Variants of a minibinder against a NERD domain-containing protein

The target is a NERD domain-containing protein from Actinomycetes, possibly a single domain of it: MERRKHYWNGRWGRLARMDILVFEDAGTWVVEARDGGADGKSRWFELPDEDHALDCVRDLITLSKIDGWREL

The starting design is a minibinder of 92 residues: GAEEENLSPEERKELEEDFKERLAFYVEAFEKAKGKKSASVVKYEAEKIAGNYLPRLPDVDPRYKVLTNKIINAKGGELPTAVKELKEILEQ

A model of the two together, with the target as the first chain:
Amino acid sequence: MERRKHYWNGRWGRLARMDILVFEDAGTWVVEARDGGADGKSRWFELPDEDHALDCVRDLITLSKIDGWREL
Amino acid sequence: GAEEENLSPEERKELEEDFKERLAFYVEAFEKAKGKKSASVVKYEAEKIAGNYLPRLPDVDPRYKVLTNKIINAKGGELPTAVKELKEILEQ
């Protein structure tokens, strides 16, 4: 599984920090929504291609109520 | 134990207002997308909001827990209806 992109909402701490990571593995795209940094909770979404994965990222960002997102 | 979620009455009031504002934003974002958002992401966000707030708000209107669970567990075309019901409670 190859990490392709990493987004961070610019916030620190277990209650505020969110990261979104995008991976690709043999044509399958995976998005991880991580709440609370390295020790936090993760939810994984499997998508059929890059466009769907990027749509998933945009949906996560737009539903998050956070406007400080940046690509790392 | 009892130590995990001990908030003062003032802190609970602030948390409840934050919860309602967070839900209002969520409902508005869903409605502005006109059904174009992924159902799995919409459900994930409802589950996240509920999980972040409800354990620390044991006395909040129980309809919030019922309706967020309804969203999380929605099947077929149930999702827009469940979100609308949540909106109606927020507007009271």

All structures and binding outcomes here, however plausible, are computed predictions rather than measurements.

The first design changes the binder's phenylalanine 25 to valine and lysine 36 to glutamine, and it scores far below the starting design, which remains the current lead. Phe25, in helix 2, lies against the target's Leu63 and Lys65, while Lys36, in a loop, only grazes target Asp59. The variant cannot be placed reliably on the target. Valine may be too short to fill the space the ring leaves, but the two substitutions cannot be judged separately.

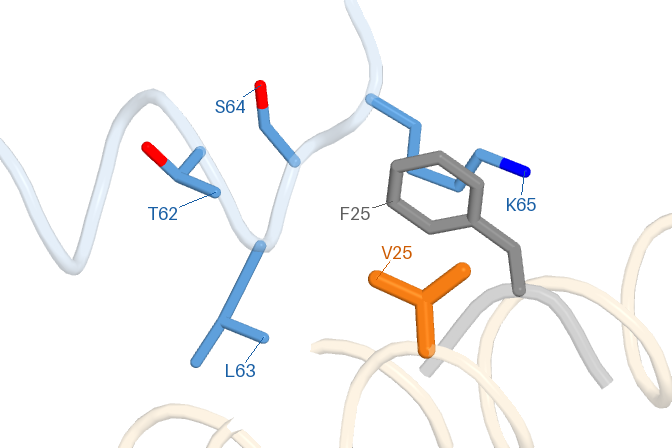
Phenylalanine 25 to valine, with the old side chain in gray, the new one in orange, and target Thr62, Leu63, Ser64 and Lys65 in blue. In every panel, a dashed line is a polar contact in that particular model; a bond that most other predictions lack is treated as absent in the text.

Changing valine 41 to isoleucine and glutamate 45 to asparagine, both in helix 3, gives a design that scores far below the current lead. Val41 sits among the target's Phe45, Asp59 and Leu60, and Glu45 rests on target Leu63. No dependable model of the new complex emerges. An extra methyl group could crowd a snug site, or the shorter asparagine could fall short of the leucine.

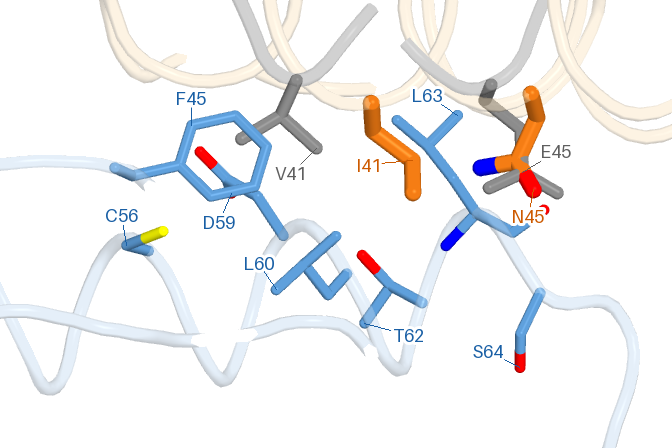
Valine 41 to isoleucine and glutamate 45 to asparagine, overlaid on the earlier pose near target Phe45, Asp59, Leu60 and Leu63.

With arginine 22 changed to glutamine and arginine 56 to isoleucine, the binder scores far below the current lead. Arg22 reaches from helix 2 to hydrogen bond with the backbone of target Leu63 and Ser64, whereas Arg56, in helix 3, has no lasting contact. The new binding geometry is uncertain. Arginine is well suited to the exposed carbonyls at the end of a helix, which makes its loss at position 22 the likelier cause.

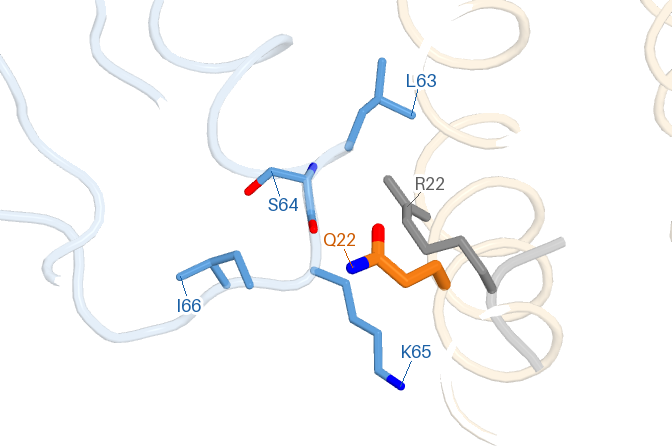
Arginine 22 to glutamine, beside target Leu63, Ser64, Lys65 and Ile66.

The next design pairs valine 42 to isoleucine with tyrosine 44 to methionine and scores far below the current lead. In helix 3, Val42 merely brushes target Leu63, but Tyr44 spreads across the target's Met18, Ala33, Arg43, Phe45 and Leu60 and hydrogen bonds to its Asp35. The variant has no trustworthy placement. Methionine offers neither a flat ring nor a hydroxyl, which plausibly accounts for much of the drop.

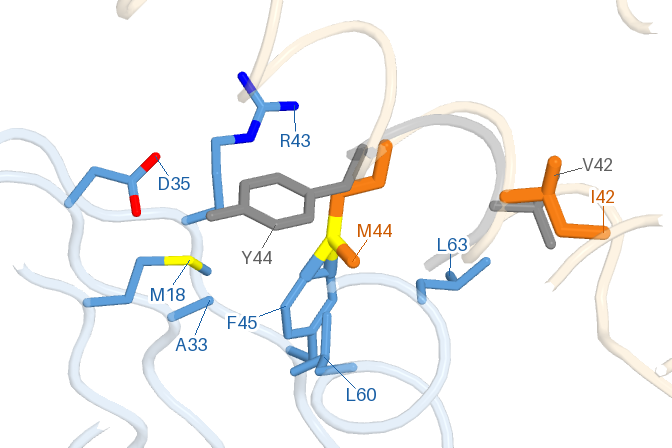
Tyrosine 44 to methionine and valine 42 to isoleucine, with target Met18, Asp35, Arg43, Phe45, Leu60 and Leu63.

A design changing glutamate 45 to arginine and arginine 56 to tyrosine scores far below the current lead. Of these two binder positions, only 45 steadily meets the target, at Leu63. A longer side chain of opposite charge may disturb that fit, although the modelled complex is too uncertain to show it.

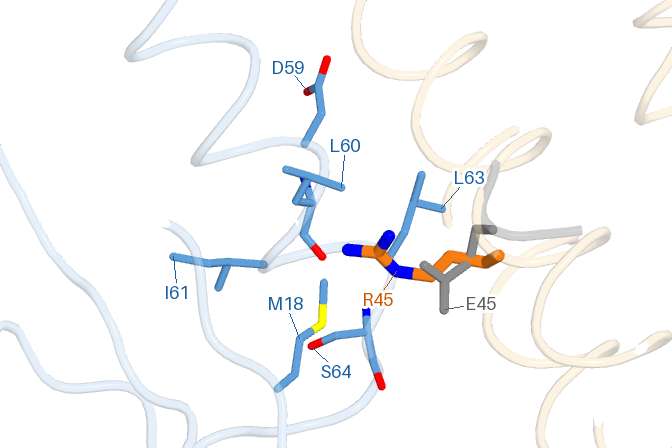
Glutamate 45 to arginine, overlaid on the earlier pose near target Met18, Leu60, Leu63 and Ser64.

When glutamate 21 goes to aspartate and tyrosine 44 to phenylalanine, the design scores far below the current lead. Glu21, in helix 2, has only a glancing contact with target Lys65. Phenylalanine keeps the ring of Tyr44 but lacks the hydroxyl that bonds to target Asp35. That bond may therefore matter, though the second substitution and the lack of a reliable structure leave this unproven.

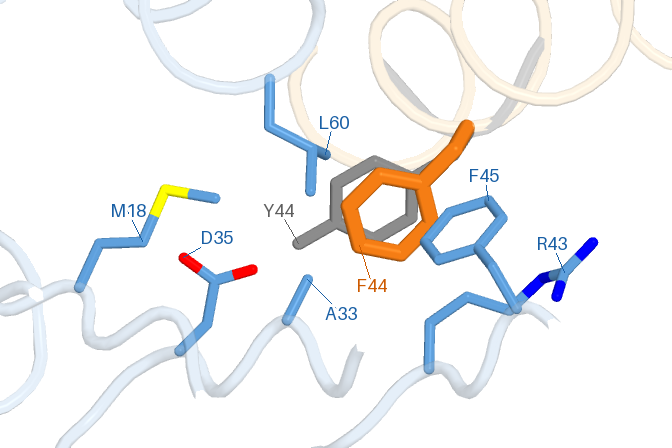
Tyrosine 44 to phenylalanine, overlaid on the earlier pose among target Met18, Ala33, Asp35, Arg43, Phe45 and Leu60.

Two substitutions in helix 2, glutamate 21 to asparagine and phenylalanine 30 to arginine, together score far below the current lead. The original residues only skim the target, at Lys65 and Leu63 respectively, and the variant finds no clear binding position. Such faint contacts do not explain so large a fall.

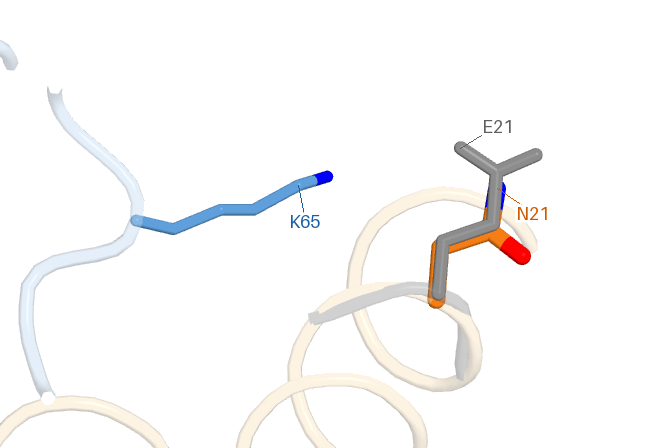
Glutamate 21 to asparagine, overlaid on the earlier pose beside target Lys65.

Changing arginine 22 to aspartate and phenylalanine 25 to glutamine yields a design that scores far below the current lead. Both original side chains engage the target's stretch from Leu63 to Lys65, and where their replacements sit is unresolved. Aspartate is short and cannot donate arginine's hydrogen bonds to backbone carbonyls, a reasonable explanation that also fits the earlier result with the shorter, uncharged Gln22.

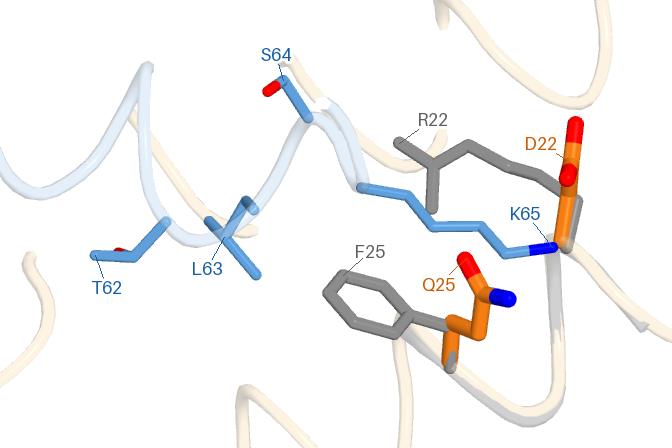
Arginine 22 to aspartate and phenylalanine 25 to glutamine, overlaid on the earlier pose near target Thr62, Leu63, Ser64 and Lys65.

On its own, tyrosine 26 to methionine scores below the current lead. Tyr26, in helix 2, presses against target Leu63, and with methionine the complex is no longer modelled with confidence. Here the loss belongs to a single substitution. A rigid ring of this size probably supports the leucine better than a flexible chain does.

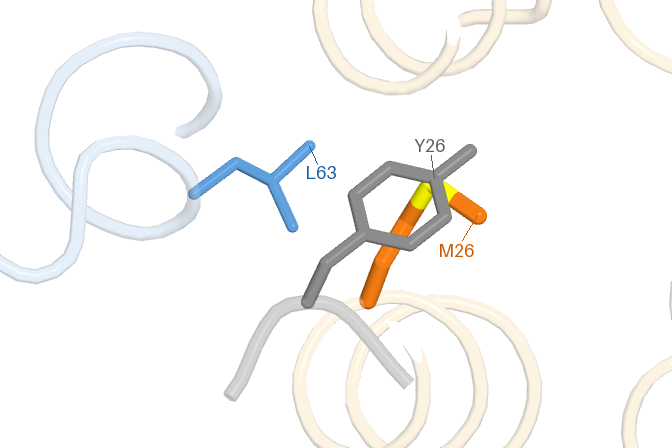
Tyrosine 26 to methionine, next to target Leu63.

The design combining lysine 37 to leucine with tyrosine 44 to arginine scores far below the current lead. From its loop, Lys37 forms a salt bridge with target Asp59 and a hydrogen bond to target Thr62, neither of which leucine can make. Arginine at binder position 44 would bring a positive charge to a largely nonpolar patch beside target Arg43. Either change could be costly, and there is no credible pose to decide between them.

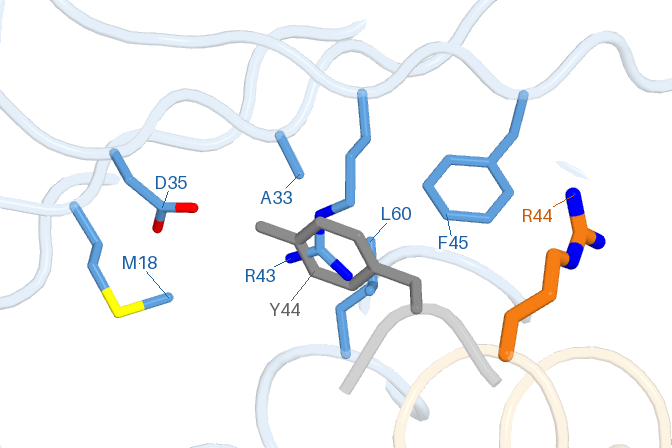
Tyrosine 44 to arginine, among target Met18, Ala33, Asp35, Arg43, Phe45 and Leu60.

Next, lysine 48 goes to asparagine and arginine 56 to phenylalanine, and the result scores far below the current lead. Lys48, in helix 3, forms a salt bridge with target Asp35, which a short, neutral asparagine cannot replace. The variant's placement is unsettled. The lost charge pair is a natural suspect, but every design replacing the binder's Arg56 has also fallen sharply, so an indirect role for that residue remains possible.

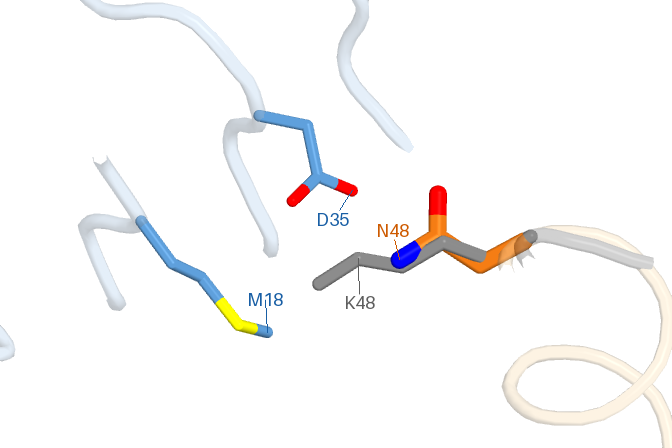
Lysine 48 to asparagine, overlaid on the earlier pose near target Met18 and Asp35.

A single substitution in helix 4, threonine 68 to isoleucine, scores above the current lead and is carried forward. Neither residue makes persistent contact with the target, and elsewhere the binder's Arg22 loses its hydrogen bond to the backbone of target Ser64. The contacts do not explain the gain. Isoleucine is more hydrophobic and generally suits a helix better than threonine, so it may steady the binder's own fold.

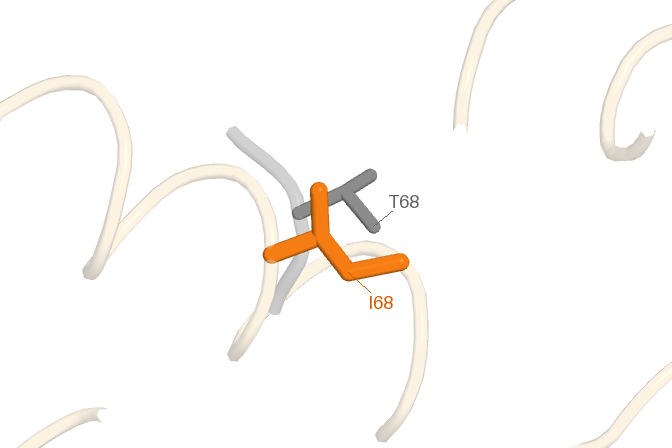
Threonine 68 to isoleucine, with no target residue near enough to be drawn.

On that background, phenylalanine 25 to glutamate with alanine 29 to isoleucine scores below the current lead. Glu25 keeps the contact with target Lys65 but gives up target Leu63, which Ile29, a turn along helix 2, now meets more fully than alanine did. The binder's Arg22 regains its bond to target Ser64 but leaves Lys65, and its Lys37 comes off target Leu63. The bulky isoleucine may gain its contact at its neighbours' expense.

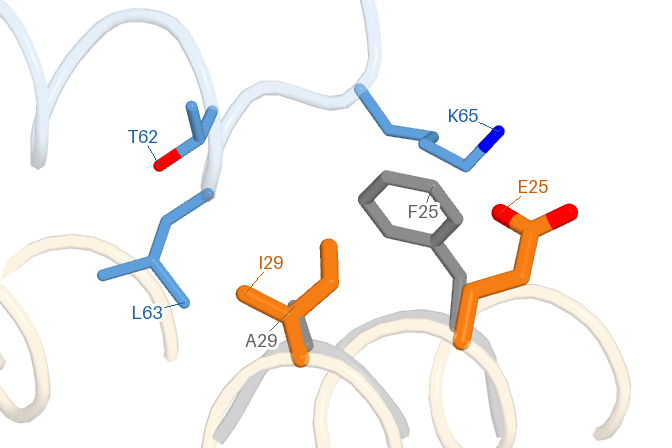
Phenylalanine 25 to glutamate and alanine 29 to isoleucine, with target Thr62, Leu63 and Lys65.

With phenylalanine 30 changed to valine and lysine 37 to leucine, the design scores above the current lead and takes its place, retaining Ile68. Val30 lightly touches target Leu63, where Phe30 had no consistent contact in the preceding lead. Leu37 still lies against target Asp59 and Leu63, without lysine's salt bridge or its hydrogen bond to target Thr62. Nonpolar packing seems sufficient here, though neither substitution can be credited alone. The result also points to Arg44 as the main liability in the earlier binder containing Leu37.

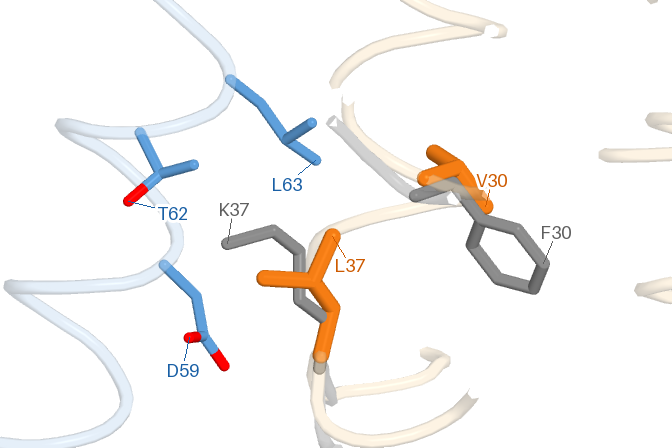
Lysine 37 to leucine and phenylalanine 30 to valine, with target Asp59, Thr62 and Leu63.

Phenylalanine 25 to glutamate, now paired with leucine 37 to phenylalanine, scores about level with the current lead, and neither is kept. Phe37 covers target Thr62 as well as Asp59 and Leu63. Meanwhile Glu25 contacts only target Lys65, and the binder's Tyr26 slips off target Leu63. Wider packing from the loop may offset what helix 2 gives up.

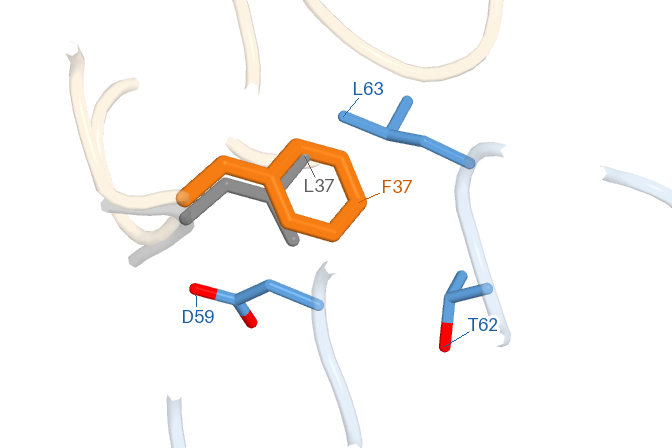
Leucine 37 to phenylalanine, against target Asp59, Thr62 and Leu63.

Changing only leucine 37 to arginine also scores roughly even with the current lead, so leucine stays. Arg37 restores the salt bridge to target Asp59 and lies along Thr62 and Leu63, but the binder's Phe25 and Tyr26 both lose their hold on that leucine. A charge pair at this position brings no net predicted benefit, perhaps because nonpolar packing is lost in exchange.

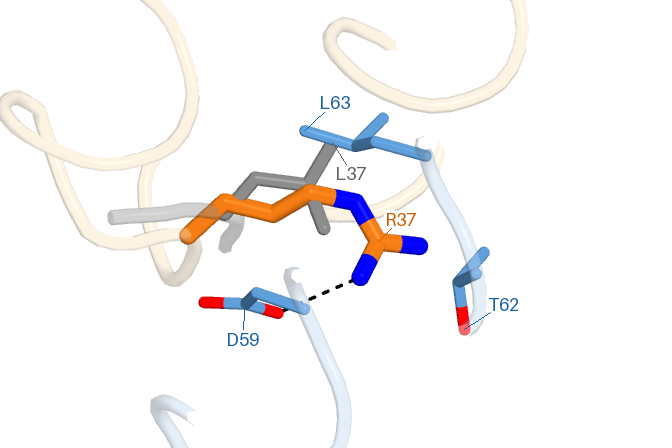
Leucine 37 to arginine, against target Asp59, Thr62 and Leu63.

A design changing tyrosine 26 to tryptophan and serine 40 to tryptophan scores far below the current lead. Despite its size, Trp26 hardly meets target Leu63, where tyrosine rested. In helix 3, Trp40 contacts target Phe45 as serine did and finds no new partner. The large rings may fit poorly in these spaces, though their shares of the loss are unknown.

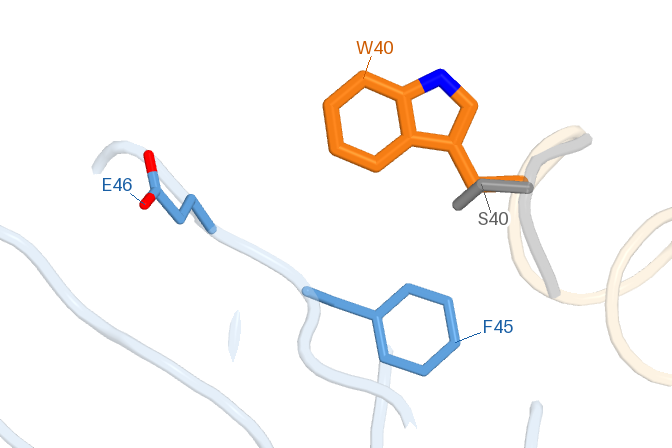
Serine 40 to tryptophan, beside target Phe45 and Glu46.

Together, tyrosine 26 to valine and alanine 29 to isoleucine score below the current lead. Val26 still reaches target Leu63, and Ile29 settles against target Thr62 and Leu63. The binder also gains a salt bridge from Glu21 to target Lys65 and a contact from Val41 to target Leu63. These additions do not account for a decline, but it agrees with the other designs that remove Tyr26 or introduce Ile29.

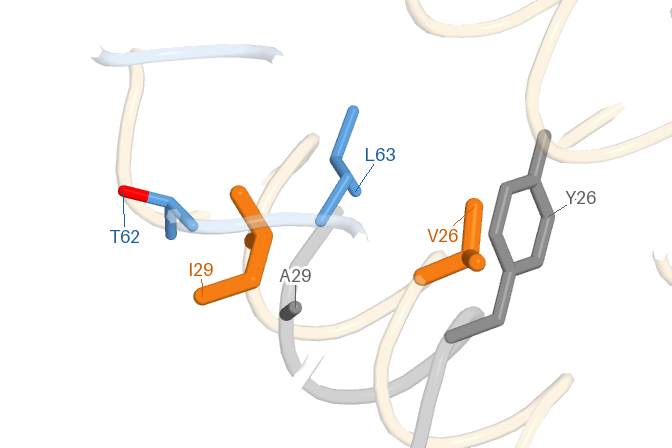
Alanine 29 to isoleucine and tyrosine 26 to valine, with target Thr62 and Leu63.

Phenylalanine 25 to glutamate combined with alanine 29 to threonine scores above the current lead, and both substitutions are kept. Glu25 lies against target Lys65 and releases Leu63, which the binder's Thr29 and Val41 now engage. The binder's Glu47 gains a salt bridge to target Arg43, while its Arg22 loses contact with target Lys65. Threonine may be large enough to reach the leucine without the crowding suspected for isoleucine. Since Glu25 appears in designs scoring below, level with and above their leads, its value seems to depend on its neighbours.

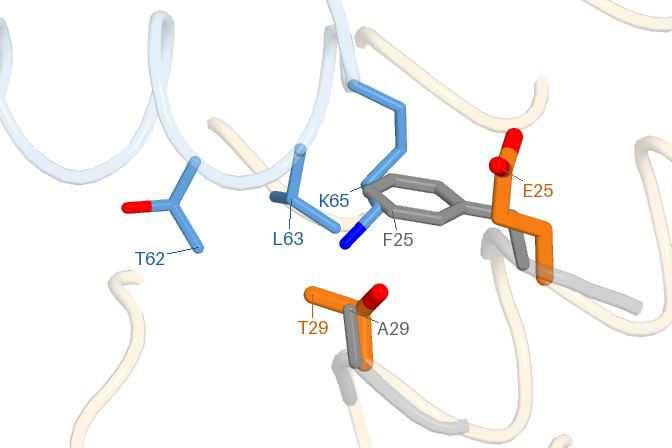
Phenylalanine 25 to glutamate and alanine 29 to threonine, with target Thr62, Leu63 and Lys65.

This last design is the best of the series, scoring far above the start with a confidently predicted interface. It carries phenylalanine 25 to glutamate, alanine 29 to threonine, phenylalanine 30 to valine, lysine 37 to leucine and threonine 68 to isoleucine.

Its sequence is: GAEEENLSPEERKELEEDFKERLAEYVETVEKAKGKLSASVVKYEAEKIAGNYLPRLPDVDPRYKVLINKIINAKGGELPTAVKELKEILEQ

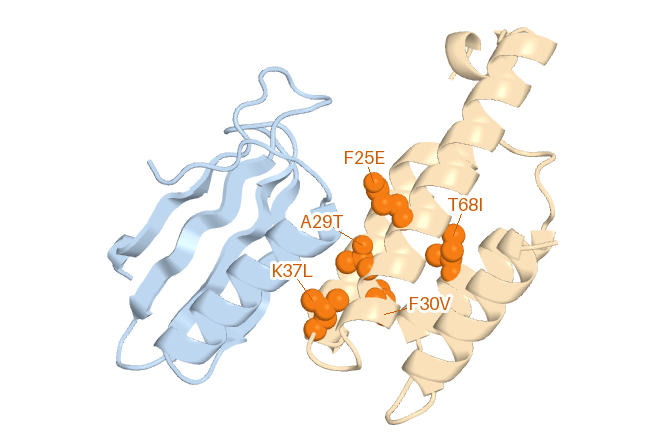
The whole final complex, with the target in pale blue, the binder in pale orange and the side chains that differ from the start as orange spheres.

Against this target, the predictions favor a binder that surrounds the target's Leu63 with closely fitting side chains. Binder residues Tyr26, Thr29, Leu37, Val41 and Glu45 do this, with tyrosine preferred at 26 and a modest side chain at 29. Position 37 is more tolerant, with arginine doing about as well as leucine. On the target's strands, the models favor the binder's Tyr44, whose ring covers the patch around target Met18 and Phe45 and whose hydroxyl bonds to Asp35, with the small Ser40 and Val41 alongside. Polar contacts complete the interface: binder Arg22 to the backbone of target Leu63, the backbone of binder Ser38 to target Asp59, binder Glu47 to target Arg43, and binder Lys48 to target Asp35. Away from the interface, isoleucine is favored over threonine at binder position 68.

The predictions argue most directly against replacing the binder's Tyr26. They also disfavor replacing its Arg22, Tyr44, Glu45 or Lys48, and placing isoleucine at 29 or 41 or tryptophan at 40, although those warnings rest on paired substitutions. Extra bulk or an additional salt bridge does not by itself improve predicted binding, and the models appear to reward a close fit around the target's Leu63 with the binder's Tyr44 left in place.